# Substitutions in an antibody Fv against cold shock-like protein CspA

Target, CspA from Pseudomonadota: MPTGTVKWFNDAKGFGFIQPDGGGPDAFAHFSAIEGEGFKSLKEGARVSFELNNGAKGLMATHILAERSAALPAQAAQDSPGPVT

Starting Fv, numbered sequentially along each chain: VH: EVQLQESGPSLVKPSQTLSLTCSVTGDSITRISWSWIRKFPGNKLEYMGYIDGDGKTEYHPSLKSRISITRDTSKNQYYLQLNSVTTEDTATYYCARSFGDYWGQGTSVTVSS VL: DIVLTQSPATLSVTPGDSVSLSCRASQSVDEILHWYQQKSHESPRLLIKYSDMRASGIPSRFSGSGSGTDFTLSINSVETEDFGMYFCQQGWTRNSTFGGGTKLEIK

This is the structural model for those sequences.
Amino acid sequence: MPTGTVKWFNDAKGFGFIQPDGGGPDAFAHFSAIEGEGFKSLKEGARVSFELNNGAKGLMATHILAERSAALPAQAAQDSPGPVT
Amino acid sequence: EVQLQESGPSLVKPSQTLSLTCSVTGDSITRISWSWIRKFPGNKLEYMGYIDGDGKTEYHPSLKSRISITRDTSKNQYYLQLNSVTTEDTATYYCARSFGDYWGQGTSVTVSS
Amino acid sequence: DIVLTQSPATLSVTPGDSVSLSCRASQSVDEILHWYQQKSHESPRLLIKYSDMRASGIPSRFSGSGSGTDFTLSINSVETEDFGMYFCQQGWTRNSTFGGGTKLEIK
Repeated sequence: MPTGTVKWFNDAKGFGFIQPDGGGPDAFAHFSAIEGEGFKSLKEGARVSFELNNGAKGLMATHILAERSAALPAQAAQDSPGPVT
Repeated sequence: EVQLQESGPSLVKPSQTLSLTCSVTGDSITRISWSWIRKFPGNKLEYMGYIDGDGKTEYHPSLKSRISITRDTSKNQYYLQLNSVTTEDTATYYCARSFGDYWGQGTSVTVSS
Repeated sequence: DIVLTQSPATLSVTPGDSVSLSCRASQSVDEILHWYQQKSHESPRLLIKYSDMRASGIPSRFSGSGSGTDFTLSINSVETEDFGMYFCQQGWTRNSTFGGGTKLEIK
């Protein structure tokens, strides 16, 4: 199952991009394809699982599910990146 | 297997509130968004609005002043309330998962005095 | 609101014919365009999602194409069970809208 990191997501426009793990082109993410708990949006840097599909304009992500971080309230995962080496 | 089932009255008088229930089995109403869609006589479909996995709602602008979509997560049900109905609200009402990948059987509602 | 215009309103064909149904949006909906079939006394059934992705269990004779404003549902070799109404839906905006439908009927 493909996984990746949300590159950016614009709540007003309802779409953004996911950077797949292992490289390759960014995948388009529309709010209508987001599943799971939380508002139909994605946070920059969030870890997600998804299906990859070839669309007319490039890769499209479907069945997008944000992975929970540390089983805490969903808002905490995006705003608490630890320092890494 | 995901199944959706609408329930509620088939006849409502003008100016009253239409209240419908969607019972969901095979999926959780907190996992994804859930919508209400209606089909008027003459085959016109209207997307009325949805409730997402954390209970936030979005409504059709023409209905926003009189529509409410709510839920009861312990019953795995979500609800439509449409206030101040008129004969123009006569339609078949469907609940649907997300944008419409699964639909209920539909329930016919007539608004008549 | 994004208006979806479906044409033709009615399409009369003989089983075995191949047909194309058109959906045109008043403004771009990118690829967020879905197709449904509704037979008499049934609920709508999702056929194609996101312009060209067949939903689970949908026969390969159904295919979709298009992006932006012009979309096509194609049925290769129509079967008797395919007769009914076909609707397109845009999900690009949170205020989703449907087309007026195309009736596919036996000639």

All complexes were modeled, and the binding outcomes drawn from them are predictions rather than measurements.

## Heavy-chain CDR1 and light-chain CDR2

Trial 1 combined heavy-chain Ser33→Asp + light-chain Lys49→His. Ser33 hydrogen-bonded to target Lys40, while Lys49, in the framework, grazed target His63. Predicted binding was essentially unchanged, and the starting Fv remained the working design. Asp33 formed a salt bridge with Lys40, and His49 had no lasting target contact. The new charge pair may have added little, or its benefit may have been offset at position 49.

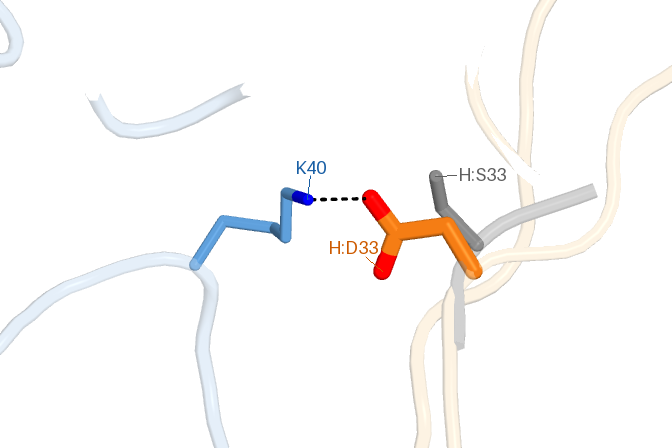
Heavy-chain Ser33→Asp beside target Lys40, with the old side chain gray, the new one orange and the target blue. The close-ups each come from a single predicted structure, whose polar contacts are dashed; the text follows the consensus of the predictions, so the two can differ.

Trial 2 made heavy-chain Arg31→Met + light-chain Lys49→Gln + light-chain Tyr50→Ser. Arg31 had a salt bridge to target Glu35 and a backbone hydrogen bond to Gly36. Lys49 lay at the margin, whereas Tyr50 rested on target Met60 and Thr62 and bonded to the Ser32 backbone. Predicted affinity fell, and the variant was dropped. It could not be placed reliably, though losing both a charge pair and an aromatic ring was a plausible cost.

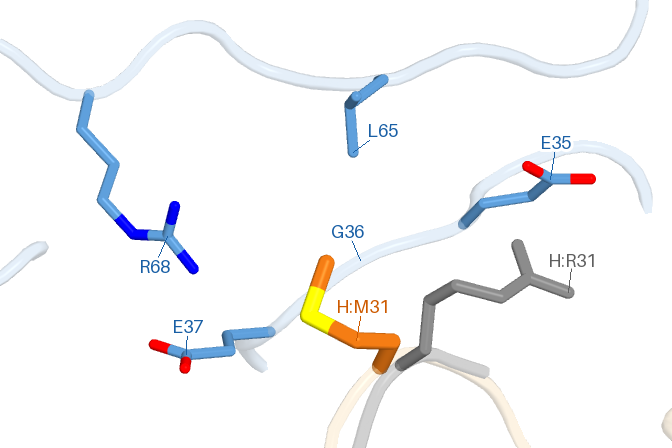
Heavy-chain Arg31→Met near target Glu35, Gly36 and Glu37, overlaid on the earlier design's pose.

Trial 3 paired light-chain Ile32→Leu + Tyr50→Ser, at residues lying against target His30 and Met60/Thr62, respectively. The calculation strongly disfavored the pair, which was discarded, and gave no dependable pose. Serine cannot cover the surface that tyrosine does, and leucine's different branching may have fitted His30 poorly.

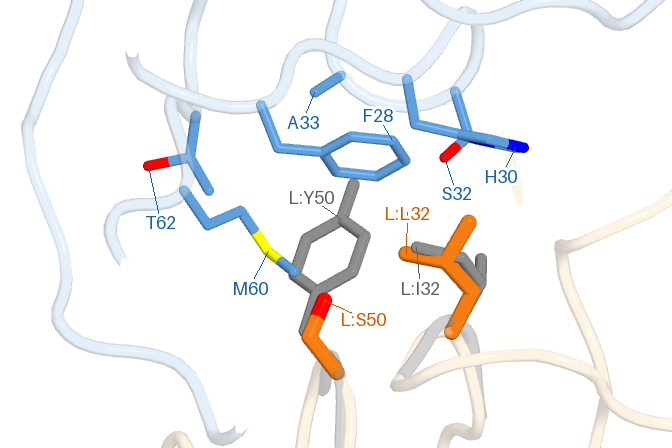
Light-chain Ile32→Leu + Tyr50→Ser near target His30, Ser32, Met60 and Thr62, overlaid on the earlier pose.

## Around the target's Glu35–Lys40 loop

Trial 4 introduced heavy-chain Ser33→Asp + Asp54→Ala. Ser33 bonded to target Lys40; Asp54, in CDR2, touched target Gly38 and bonded to the Phe39 backbone. Predicted binding was greatly improved, and this became the working design. Asp33 again paired with Lys40, while Ala54 nestled against Gly38 and Phe39 and made backbone-to-backbone hydrogen bonds with Glu37 and Gly38. Heavy-chain Asp52 lost its contact with Phe39, and light-chain Tyr50 its bond to target Ser32. Removing a negative charge near Glu37 may have let the backbones meet, although Ala54 was not tested alone.

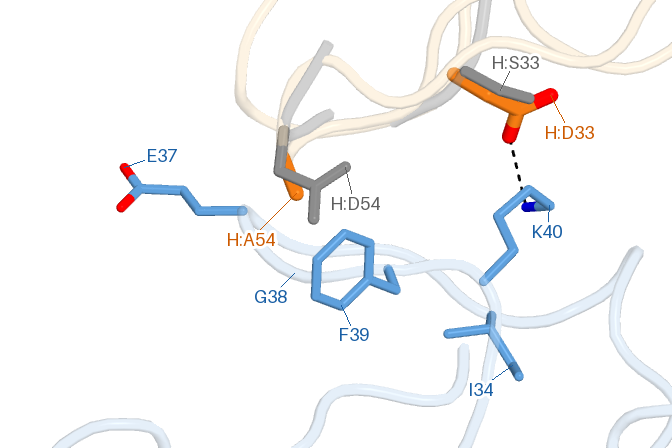
Heavy-chain Ser33→Asp + Asp54→Ala with target Glu37, Gly38, Phe39 and Lys40.

In trial 5, heavy-chain Ile32→Phe + Asp33→Ser altered the residues contacting target Glu35 and Lys40. The change was expected to reduce affinity and was not kept. Both replacements still touched those partners, but the Lys40 salt bridge vanished, as did the one from heavy-chain Arg31 to Glu35. Weaker charge pairing, a loop disturbed by the bulky ring, or both could have been responsible.

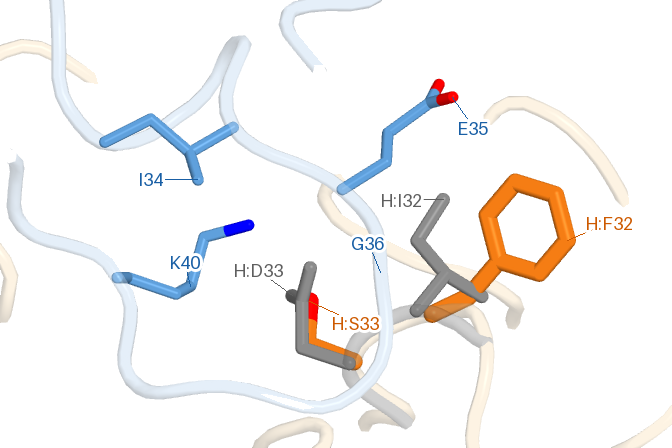
Heavy-chain Ile32→Phe + Asp33→Ser with target Glu35 and Lys40.

Trial 6 tested heavy-chain Thr30→Tyr + heavy-chain Tyr50→Asp + light-chain Met53→Tyr. Thr30 brushed target Gly36 and Glu37, Tyr50 lay against target Lys40, and Met53 met target Asn53. Predicted affinity fell sharply, leaving the working design in place. The pose was uncertain, but aspartate would have removed the ring supporting Lys40, and the two new tyrosines may have been too large.

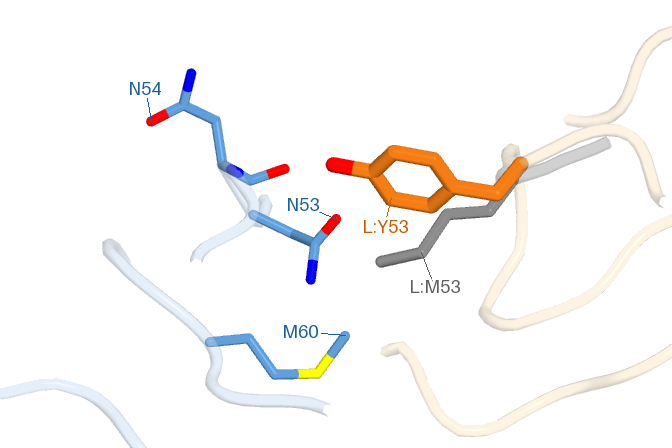
Light-chain Met53→Tyr near target Asn53, Asn54 and Met60, overlaid on the earlier pose.

Trial 7 changed heavy-chain CDR2 with Gly53→Thr + Lys56→Ser. Gly53 skimmed target residues 36–38, and Lys56 leaned on target Phe39. Predicted binding was markedly reduced, and neither substitution was retained. Thr53 bonded to the Gly36 and Gly38 backbones and touched Gly36 and Glu37, but Ser56 held no steady contact. Heavy-chain Ala54 lost its bond to Glu37, and heavy-chain Tyr50 left Lys40. A side chain in place of glycine may have displaced the loop, breaking contacts as it made others.

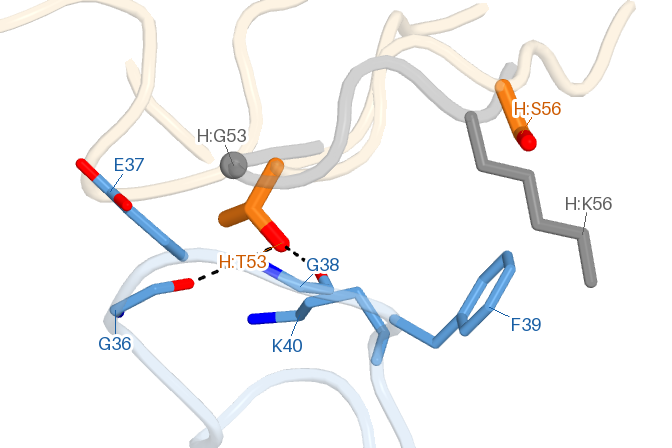
Heavy-chain Gly53→Thr + Lys56→Ser along target Gly36 to Lys40.

## The CDR1 and CDR3 loops

Trial 8 made light-chain Asp30→Trp + Trp92→Val. Asp30 formed a salt bridge with target Lys57. Trp92, in CDR3, covered target Phe15, Phe28 and His30, and its backbone bonded to His30. This variant was heavily disfavored by the calculation and set aside. No convincing complex emerged, but valine was probably too small to span three aromatic rings, and tryptophan could not supply the charge for Lys57.

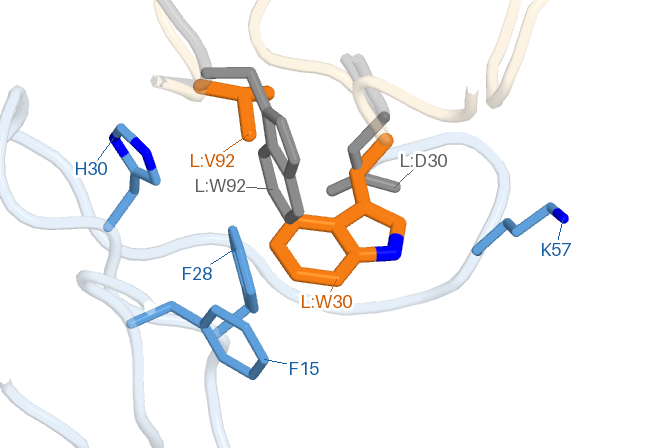
Light-chain Asp30→Trp + Trp92→Val with target Phe15, Phe28, His30 and Lys57.

Trial 9 joined heavy-chain Ile32→Leu + Ser98→Ala. Ile32 contacted target Glu35, and Ser98, in CDR3, only just reached target Ser32. Predicted affinity dropped steeply, so the working design stood. Leu32 still met Glu35, Ala98 had no persistent contact, and heavy-chain Thr30 now touched target Glu37. Heavy-chain Tyr50 and Asp52 both lost target Lys40, and Ala54 lost its bond to target Gly38. These indirect losses suggested that even conservative substitutions could shift neighboring loops.

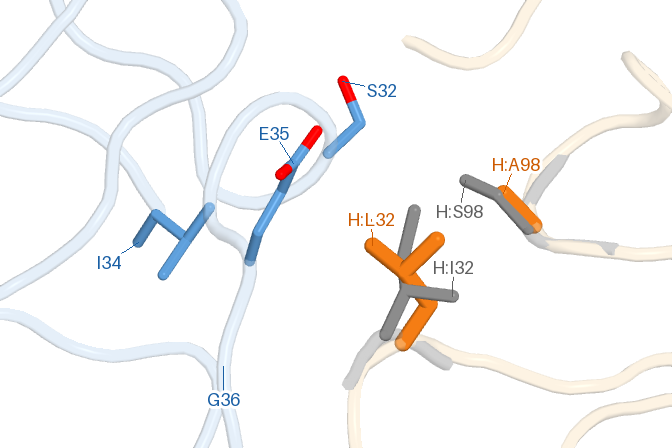
Heavy-chain Ile32→Leu + Ser98→Ala with target Ser32, Ile34, Glu35 and Gly36.

Trial 10 comprised heavy-chain Thr30→Ile + light-chain Ile32→Leu + light-chain Arg94→Lys. Thr30 bordered target Gly36 and Glu37, and Ile32 touched target His30. Arg94 lay on target Phe31 and bonded to the Lys40 backbone. The set was expected to reduce affinity greatly and was rejected. Its pose was unresolved. Lysine keeps the charge but lacks arginine's flat, hydrogen-bonding end, which may have mattered; Leu32, shared with trial 3, was also suspect.

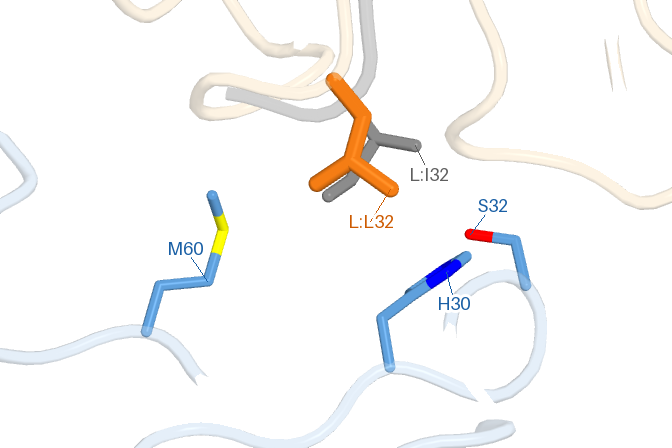
Light-chain Ile32→Leu with target His30, Ser32 and Met60.

Trial 11 combined heavy-chain Thr30→Ser + light-chain Glu31→Val. Thr30 was peripheral, while Glu31 touched target Gly55 and Ala56 and bonded to the Ala56 backbone. Predicted affinity rose, and both substitutions entered the working design. Ser30 stayed peripheral, Val31 settled against Ala56 and Lys57, and light-chain Ser67 also reached Lys57, although heavy-chain Ala54 lost its bond to target Gly38. Valine may have suited the nonpolar parts of Ala56 and Lys57 without the cost of burying a charge, but its effect was not separated from that of Ser30.

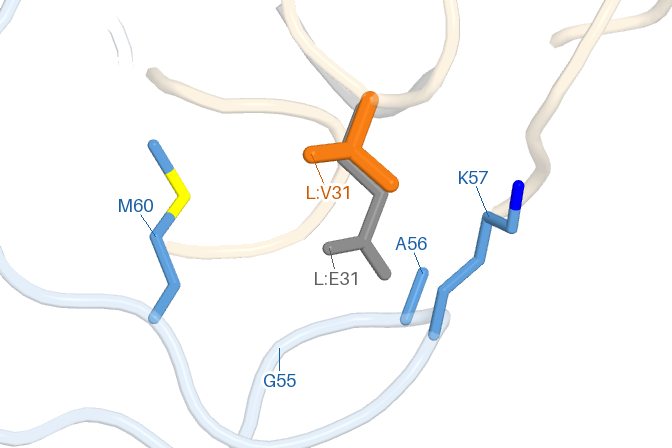
Light-chain Glu31→Val with target Gly55, Ala56, Lys57 and Met60.

## The CDR1 and CDR2 loops

Trial 12 applied heavy-chain Ile32→Leu + light-chain Asp30→Ile + light-chain Met53→Ile. The old residues contacted target Glu35, Lys57 and Asn53/Met60, respectively. Predicted binding was much reduced, and the variant was abandoned. Without a trustworthy pose the cause remained open, though it repeated the Leu32 of trial 9 and, like trial 8, removed the charge partner of Lys57.

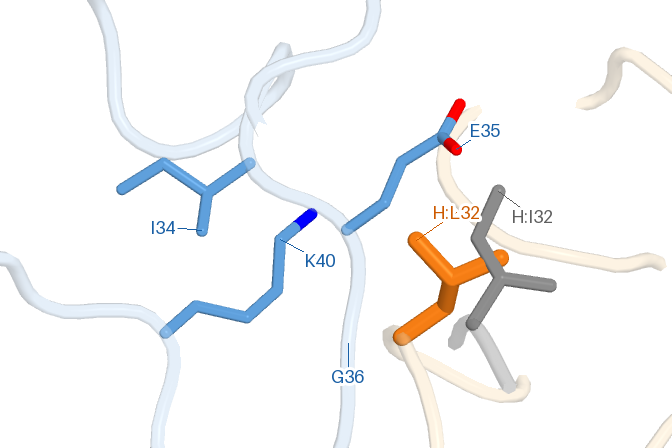
Heavy-chain Ile32→Leu with target Ile34, Glu35, Gly36 and Lys40.

Trial 13 made heavy-chain Tyr50→Asp + heavy-chain Lys56→Glu + light-chain Ile32→Ser, at residues resting on target Lys40, Phe39 and His30, respectively. The calculation strongly disfavored it, and the working design was kept. No arrangement was well defined. Two more acids near an acidic target loop, together with lost nonpolar contact at His30, offered a possible explanation.

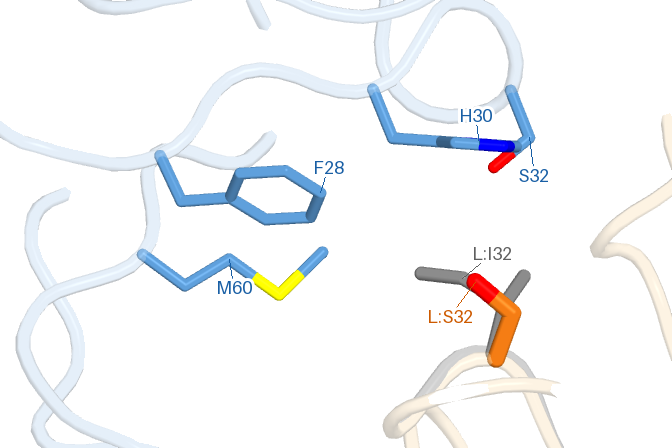
Light-chain Ile32→Ser near target Phe28, His30 and Ser32, overlaid on the earlier pose.

Trial 14 tested heavy-chain Arg31→His + heavy-chain Lys56→Ser + light-chain Ile32→Val. Arg31 paired with target Glu35 and bonded to Gly36, Lys56 contacted target Phe39, and Ile32 contacted target His30. The combination was expected to enhance affinity and became the working design. His31 kept the backbone bond without the salt bridge, Ser56 and Val32 kept their partners, and light-chain Tyr50 gained a hydrogen bond to target Ser32. The contacts did not clearly explain the gain, though shorter side chains may have eased the fit. Ser56 was tolerated here, which pointed toward Thr53 as the problem in trial 7.

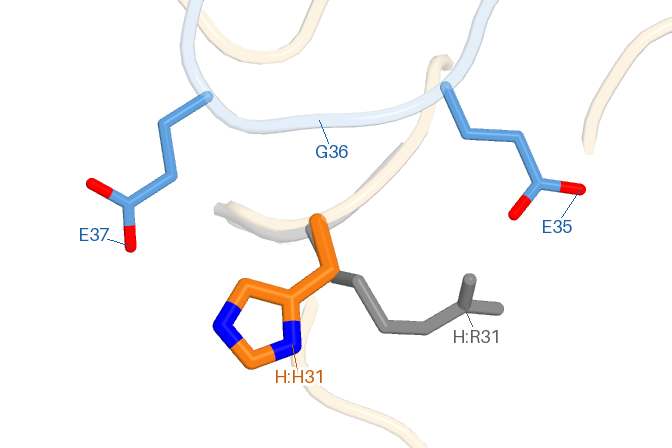
Heavy-chain Arg31→His with target Glu35, Gly36 and Glu37.

Trial 15 introduced heavy-chain Ile32→Leu + Asp33→Thr + Asp52→Tyr. Ile32 touched target Glu35, and both aspartates touched target Lys40, Asp33 through a salt bridge. Predicted affinity fell substantially, and the substitutions were not adopted. The binding geometry was indeterminate, but stripping two negative charges from around Lys40 probably contributed, as may Leu32.

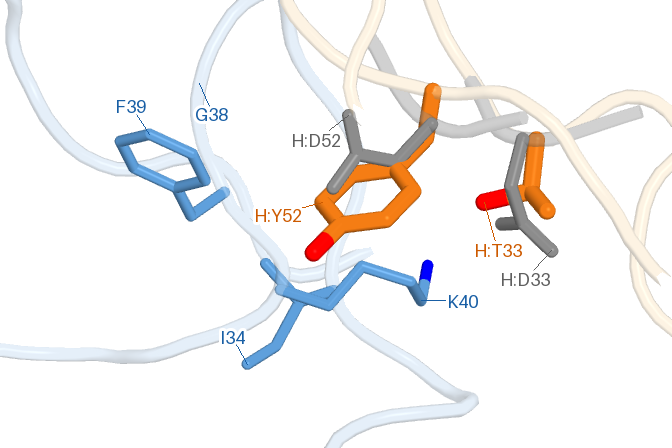
Heavy-chain Asp33→Thr + Asp52→Tyr near target Phe39 and Lys40, overlaid on the earlier pose.

## The interface as a whole

The best design came from trial 14, with a confidently modeled interface and predicted binding far above that of the starting Fv. It carried heavy-chain Ser30, His31, Asp33, Ala54 and Ser56, and light-chain Val31 and Val32.

Its sequence was: VH: EVQLQESGPSLVKPSQTLSLTCSVTGDSISHIDWSWIRKFPGNKLEYMGYIDGAGSTEYHPSLKSRISITRDTSKNQYYLQLNSVTTEDTATYYCARSFGDYWGQGTSVTVSS VL: DIVLTQSPATLSVTPGDSVSLSCRASQSVDVVLHWYQQKSHESPRLLIKYSDMRASGIPSRFSGSGSGTDFTLSINSVETEDFGMYFCQQGWTRNSTFGGGTKLEIK

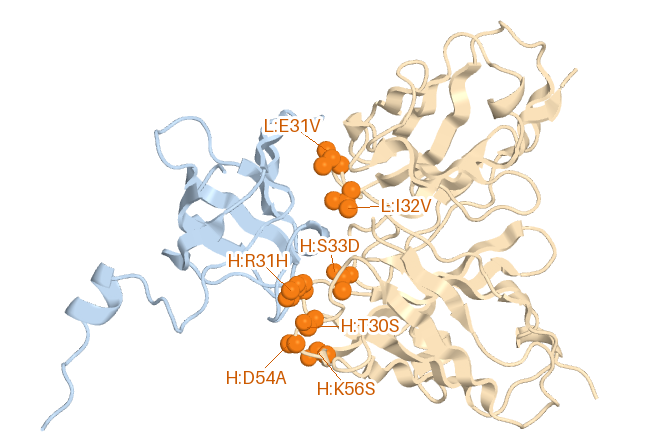
The final complex, with the target pale blue, the Fv pale orange and side chains differing from the start as orange spheres.

Because substitutions always came in groups, preferences at single positions remained inferences. Around target Lys40, the predictions favored heavy-chain Asp33 and Asp52 with the ring of Tyr50. Small heavy-chain residues, Gly53 and Ala54, suited the target backbone at Glu37–Phe39, and a salt bridge to Glu35 was dispensable.

On the light chain, the favored design placed a large aromatic, Trp92, over target Phe15, Phe28 and His30, with Arg94 on Phe31 and Tyr50 and Met53 around Met60. Target Lys57 was met by an acid, Asp30, and a compact nonpolar residue, Val31.

At position 32, the predictions favored β-branched side chains: isoleucine on the heavy chain, and valine or isoleucine on the light. They disfavored variants that put leucine at either site, replaced the contacting aromatics with small residues, enlarged heavy-chain position 30 or 53, or removed the acids paired with target Lys40 and Lys57.